Designing a nanobody against a bacterial glycine cleavage system H protein

The target is a bacterial H protein, the small lipoyl carrier of the glycine cleavage system. Its sequence is: MSQTRFTEDHEWIKTEGDGPATVGITPYAAEQLGDVVFVELPEVGKSFKKGDEIAVVESVKAASEIYAPVSGKVVEVNGALEDAPGKVNEDAHGAGWFFKLEVADASELDALMDEAAYQKHVD

The starting binder is a 126-residue nanobody: DVQLVESGGGLVQAGGSLRLSCAASGFTFSDTSMYWGRQAPGKGREWVSGIFSGTGSTAYASSVKGRFTISRDNAKNTLYLQMNNLKPEDTALYYCVKRLGTGGRFPQPIDDFYYWGQGTQVTVSS

Backbone model:
Amino acid sequence: MSQTRFTEDHEWIKTEGDGPATVGITPYAAEQLGDVVFVELPEVGKSFKKGDEIAVVESVKAASEIYAPVSGKVVEVNGALEDAPGKVNEDAHGAGWFFKLEVADASELDALMDEAAYQKHVD
Amino acid sequence: DVQLVESGGGLVQAGGSLRLSCAASGFTFSDTSMYWGRQAPGKGREWVSGIFSGTGSTAYASSVKGRFTISRDNAKNTLYLQMNNLKPEDTALYYCVKRLGTGGRFPQPIDDFYYWGQGTQVTVSS
Repeated sequence: MSQTRFTEDHEWIKTEGDGPATVGITPYAAEQLGDVVFVELPEVGKSFKKGDEIAVVESVKAASEIYAPVSGKVVEVNGALEDAPGKVNEDAHGAGWFFKLEVADASELDALMDEAAYQKHVD
Repeated sequence: DVQLVESGGGLVQAGGSLRLSCAASGFTFSDTSMYWGRQAPGKGREWVSGIFSGTGSTAYASSVKGRFTISRDNAKNTLYLQMNNLKPEDTALYYCVKRLGTGGRFPQPIDDFYYWGQGTQVTVSS
């Protein structure tokens, strides 16, 4: 069963059964940044705690830190963003994904917003 | 008073190596994510490598991955870039870069996100 949760900092995390979770930024965040020109992705194999800085996203006019939505180990990064960072704007929940985490503590997902709560957060 | 002083640049033959240093002062270095950027003649600024303050996680542009190594010595407030197997296309002014943003405001204007040093010239001859 797949489920998507959201942070106040505009990260989304999608879980599908027992596999690794996929993380990216929302269409709202991509719109606020403008045309994304660069994404700094984490090193595969590194572990992060919830709230740690884990990536950076940069547009022509703006930038932001990306924080780990839950504690986990990075198992994959989206290498396509090196050549095509605009995928973040074009398909934020799909081809614009950032990295995948092996989740260390699944209970941390329960503290995140569902889609309805996130929509209220961004208006 | 933030200061970033780069050194270690110079003229080197293709295939050679250089180690850049950045002496940092005026802020808590160990709490700050640091980067190397570069600007080749006639081109815009390019991100090269970064190292996070918390985890020490490193990242590299694809053009330098496997050849360059970023590191830091928090006791000496110094950032390093070991550059191996240099190519003529690595010729650029190399900048030590400090993160300014602390989060909270999304998104941050690009001019408020990074503080750039003076740069050290690296020239790779063929």

The site centres on the target's strands around V56 and A63 and the loop between them, which carries K61. It includes F38 on a nearby strand, a helix bearing A29, Q32 and L33, and the glutamates E40, E53, E58 and E65. Residues are numbered sequentially along each chain, without an antibody numbering scheme. All structures and binding changes here come from a computational model, and none has been measured. Each mutant is made from, and compared with, the current lead, which at first is the starting binder.

What does I110Y do in the binder's CDR3? It is predicted to diminish binding. I110 rests against target E58, K61 and A62 and makes a backbone hydrogen bond with K61. The mutant cannot be placed reliably, though a tyrosine ring may be too large for this loop.

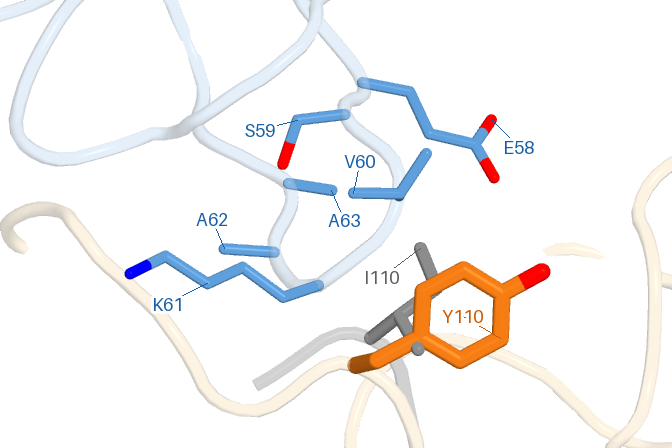
I110Y beside target residues E58 to A63, with the old side chain gray, the new one orange and the target blue. The close-ups each come from a single predicted structure, whose polar contacts are dashed; the description keeps to bonds found in a majority of the models.

How does F113I, also in CDR3, compare? It is inferior by the score. The binder's phenylalanine lies across target V56, A63, S64 and E65. The mutant's pose is uncertain, but a shorter, branched side chain probably covers these strands less well than a flat ring.

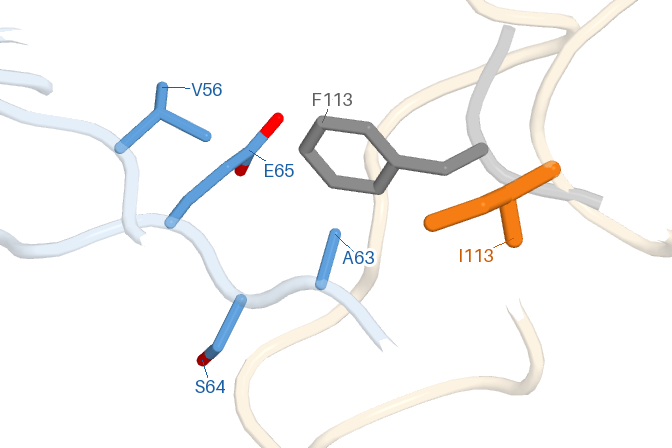
F113I with target V56, A63, S64 and E65.

What happens with F106Y? The predicted effect is negative. F106, in CDR3, nestles among target H10, A29, Q32, L33 and S64. No dependable pose emerges with tyrosine, whose hydroxyl may lack room or a partner in this partly nonpolar niche.

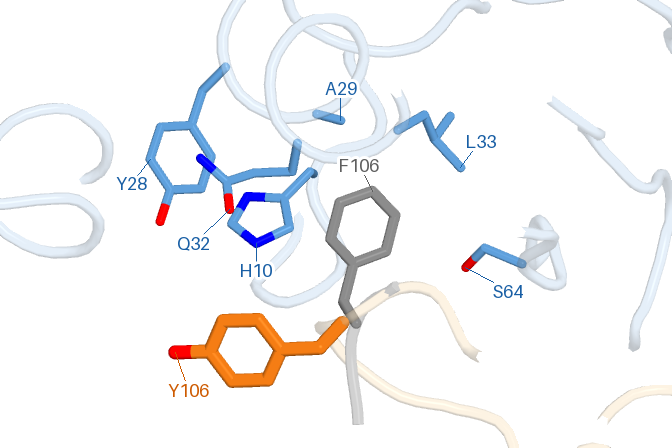
F106Y among target H10, Y28, A29, Q32, L33 and S64.

What comes of the CDR3 pair T102V/Q108V? It is predicted to be beneficial and becomes the current lead. Binder T102 has no steady contact, whereas V102 leans on target E65. V108 gives up the glutamine's hydrogen bond to E65 but keeps the backbone bond with target A63. Elsewhere, binder F52 and R99 stop packing against target E53 and E65, respectively. Valine favors an extended backbone and may steady the pairing with A63, although this mutant alone cannot divide the credit.

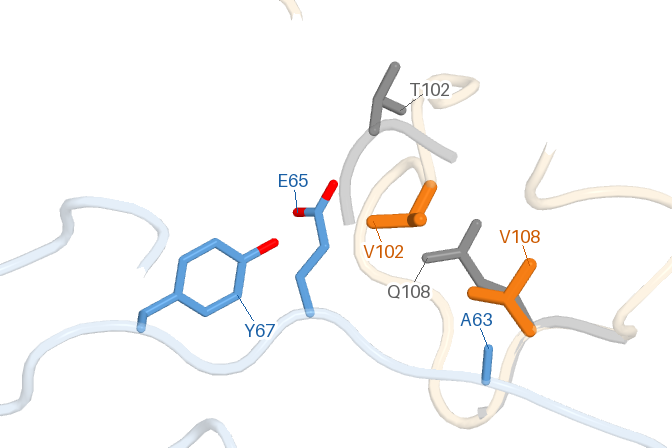
T102V/Q108V near target A63, E65 and Y67.

What about V108S? This substitution is predicted to be harmful. The only listed contact of binder V108 is its backbone bond with target A63, which serine could also make, and the mutant's placement is unclear. Serine may simply hold the strand shape less firmly.

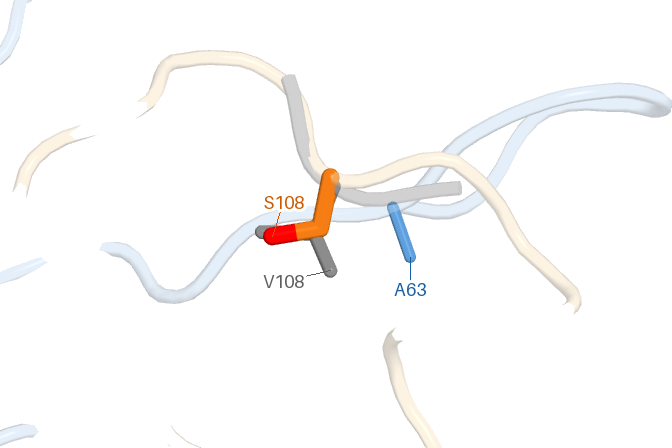
V108S next to target A63.

How does P107M/I110Y fare in CDR3? It is predicted to diminish binding. Like the proline, binder M107 touches target Q32 and L33, but it trades A62 for K61. Binder Y110 still packs against target E58 and A62, adds A63 and hydrogen-bonds to the backbone of S59, yet it loses the packing and backbone bond with K61. That loss, or the removal of a rigid proline, could outweigh the new contacts.

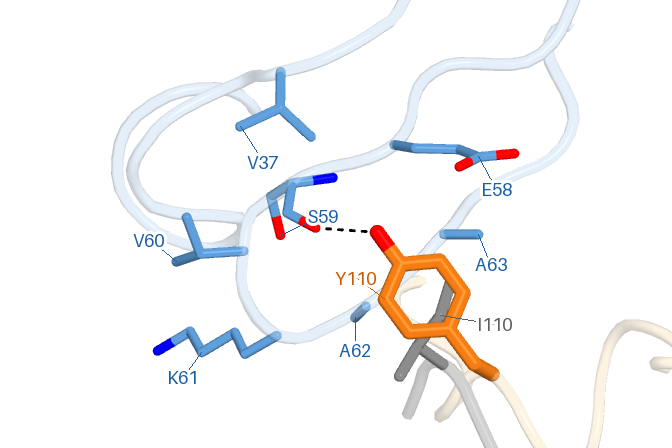
I110Y with target V37 and E58 to A63.

What is the effect of V108Q/I110D? It is predicted to be strongly deleterious. In the current lead, these binder positions make the backbone bonds with target A63 and K61. The mutant has no trustworthy pose. Aspartate would replace a nonpolar contact with a negative charge near target E58, a plausible cost, but both substitutions may contribute.

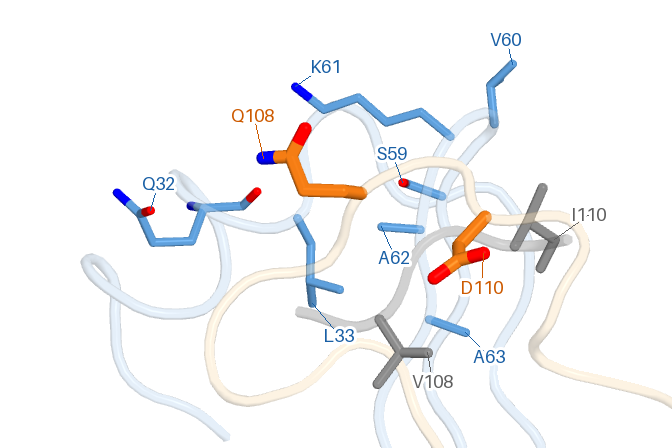
V108Q/I110D laid onto the earlier design's pose, with target Q32, L33 and S59 to A63.

What does F113I do now that the two valines are present? It is far inferior by the score. The binder's ring still covers target V56 and A63 to E65 in the current lead, and the isoleucine version again cannot be positioned with confidence. Losses in both backgrounds suggest that this broad contact matters.

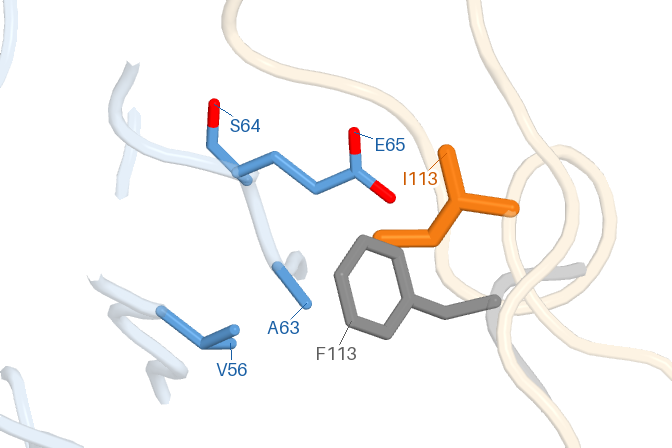
F113I against target V56 and A63 to E65.

How does F52R/T55G play out in CDR2? It is predicted to be neutral, and the current lead stays. Binder F52 packs against target E40 and I54, while R52 leaves I54 and adds a salt bridge with E40. Binder G55 loses the threonine's contact with target F48 and its backbone hydrogen bond to K46. The gain and losses may roughly cancel.

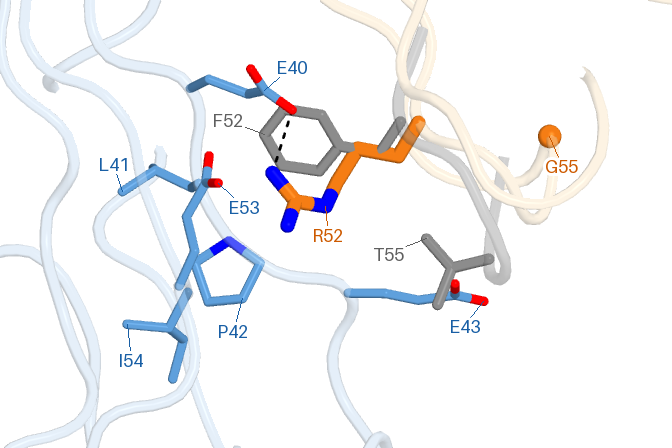
F52R/T55G, with the old binder laid onto the new pose, near target E40 to E43, E53 and I54.

What does V108Q do by itself? Its predicted effect is negative. The current lead bonds to target A63 through the backbone here, and the mutant's pose is unresolved. Since this undoes only half of T102V/Q108V, it shows that V108 contributes in that background. The loss is smaller than with V108Q/I110D, which suggests that the aspartate adds its own penalty.

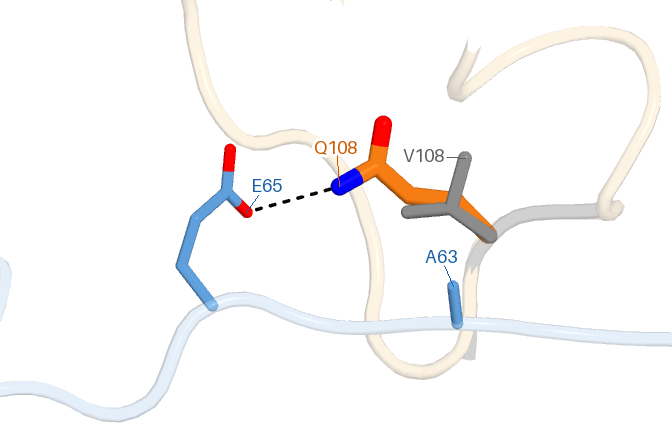
V108Q near target A63 and E65.

What follows from L100F in CDR3? It is predicted to be deleterious. Binder L100 only grazes target E65, and the mutant yields no reliable pose, so the contacts do not explain the result.

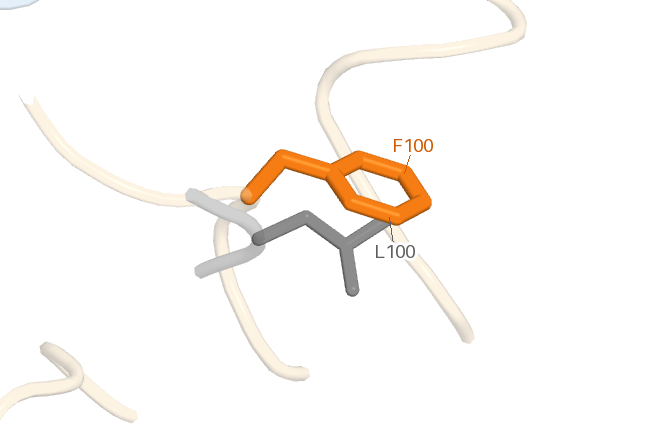
L100F, with no target residue close enough to be drawn.

What does Y35R do in CDR1? It is predicted to boost binding and is carried forward. Binder Y35 makes only glancing contact with target E40, E53 and V56. R35 lies against target F38 and forms salt bridges with E40 and E58, so a long, positive side chain seems well matched to this acidic patch. The pose also shifts. Binder S33 gains a hydrogen bond to target E40, and framework W47 gains one to E58 along with packing on V37. Meanwhile, binder V102 and I110 stop packing against target E65 and E58, respectively.

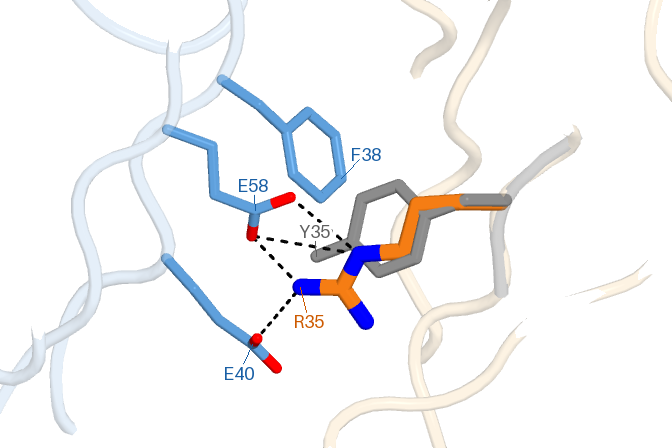
Y35R, with the old binder laid onto the new pose, beside target F38, E40 and E58.

How does I51L/S57R compare in CDR2? It is inferior by the score. Binder I51 only brushes target F38, and L51 has no steady contact. Binder S57 hydrogen-bonds to target E82 in the shifted pose, whereas R57 merely skims P42 and E43. V102 and I110 regain their earlier packing, but binder W47 loses its hold on target V37 and V60, including a backbone bond with V60. Either substitution could be responsible, but added positive charge evidently does not guarantee a salt bridge.

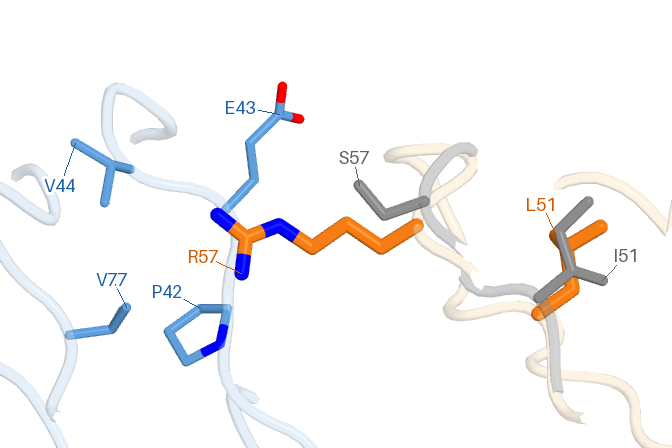
I51L/S57R, with the old binder laid onto the new pose, near target P42, E43, V44 and V77.

What is the result of F52Y? The predicted effect is strongly positive, and the mutant becomes the current lead. In the shifted pose, binder F52 packs against target F38, V39, E40 and E82. Y52 keeps all but E40 and adds a hydrogen bond to the backbone of V39. The hydroxyl probably satisfies an exposed backbone group while the ring continues to pack.

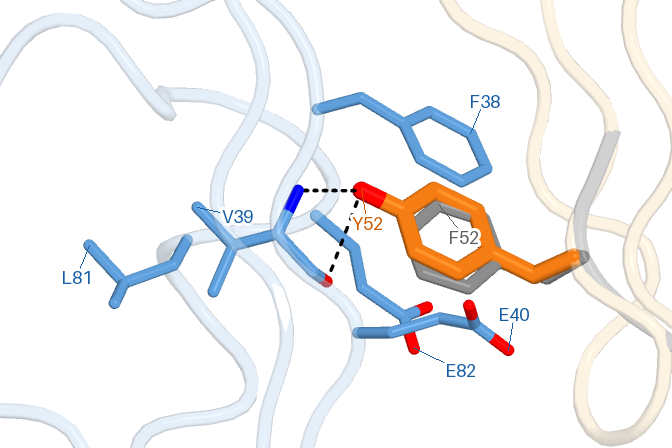
F52Y with target F38, V39, E40, L81 and E82.

How does F113W fare? It is predicted to be harmful. Binder W113 retains the contacts with target V56 and A63 to E65 and exchanges packing on E58 for a hydrogen bond. However, binder R99 loses its salt bridge with target E40. The larger ring may disturb its neighbours, and with isoleucine also unfavorable, phenylalanine appears the best fit of the three.

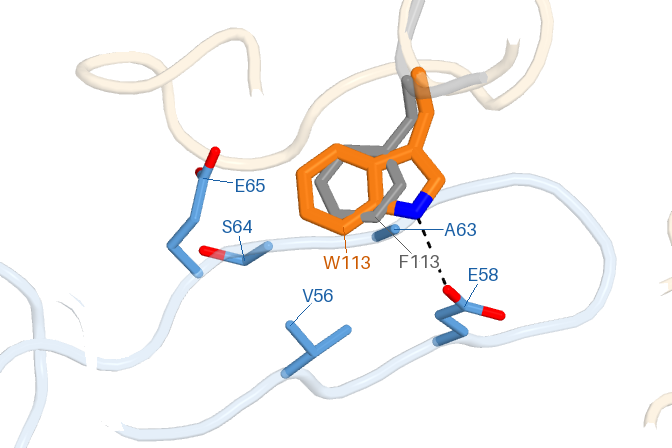
F113W with target V56, E58 and A63 to E65.

What about G54S in CDR2? It is predicted to be harmless but brings no clear gain, so it is not kept. Binder G54 has no steady contact, and S54 just reaches target E82. The salt bridge from binder R99 to target E40 is lost here too, so that loss alone may not explain the F113W result.

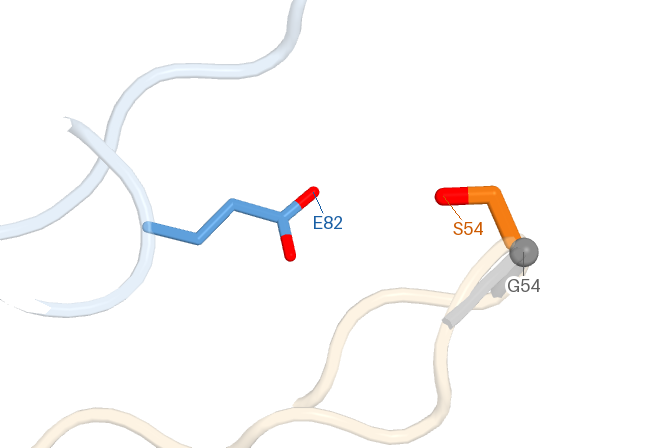
G54S beside target E82.

The best design overall carries Y35R/F52Y/T102V/Q108V. It is far superior to the start by the score, and its interface is predicted with confidence. Its sequence is: DVQLVESGGGLVQAGGSLRLSCAASGFTFSDTSMRWGRQAPGKGREWVSGIYSGTGSTAYASSVKGRFTISRDNAKNTLYLQMNNLKPEDTALYYCVKRLGVGGRFPVPIDDFYYWGQGTQVTVSS

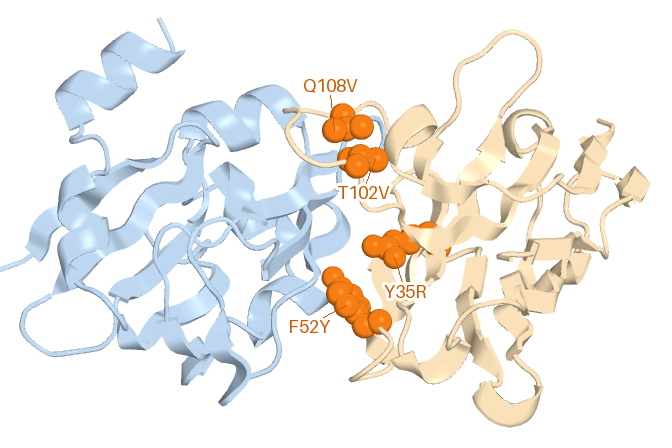
The final complex, with the target pale blue, the binder pale orange and the side chains that differ from the start as orange spheres.

The predictions favor a binder whose CDR3 pairs backbone to backbone with target K61 and A63, using isoleucine at 110 and valine at 108. They favor phenylalanine at binder 106, against the target's helix, and at 113, across its strands. Binder V102 stays in the design, though its own effect is never isolated.

Positive charge is favored where it can reach the target's glutamates, with binder R35 bridging E40 and E58, and R99 meeting E40, E53 and E65. Around target F38, the model prefers tyrosine at binder 52, bonding to the backbone of V39. Binder W47 packs nearby, and the small polar T55 and S57 bond to target E82.

The predictions argue against tyrosine at binder 106 or 110, serine or glutamine at 108, isoleucine or tryptophan at 113, phenylalanine at 100 and probably aspartate at 110. They also disfavor P107M and I51L/S57R, although those substitutions appear only in pairs.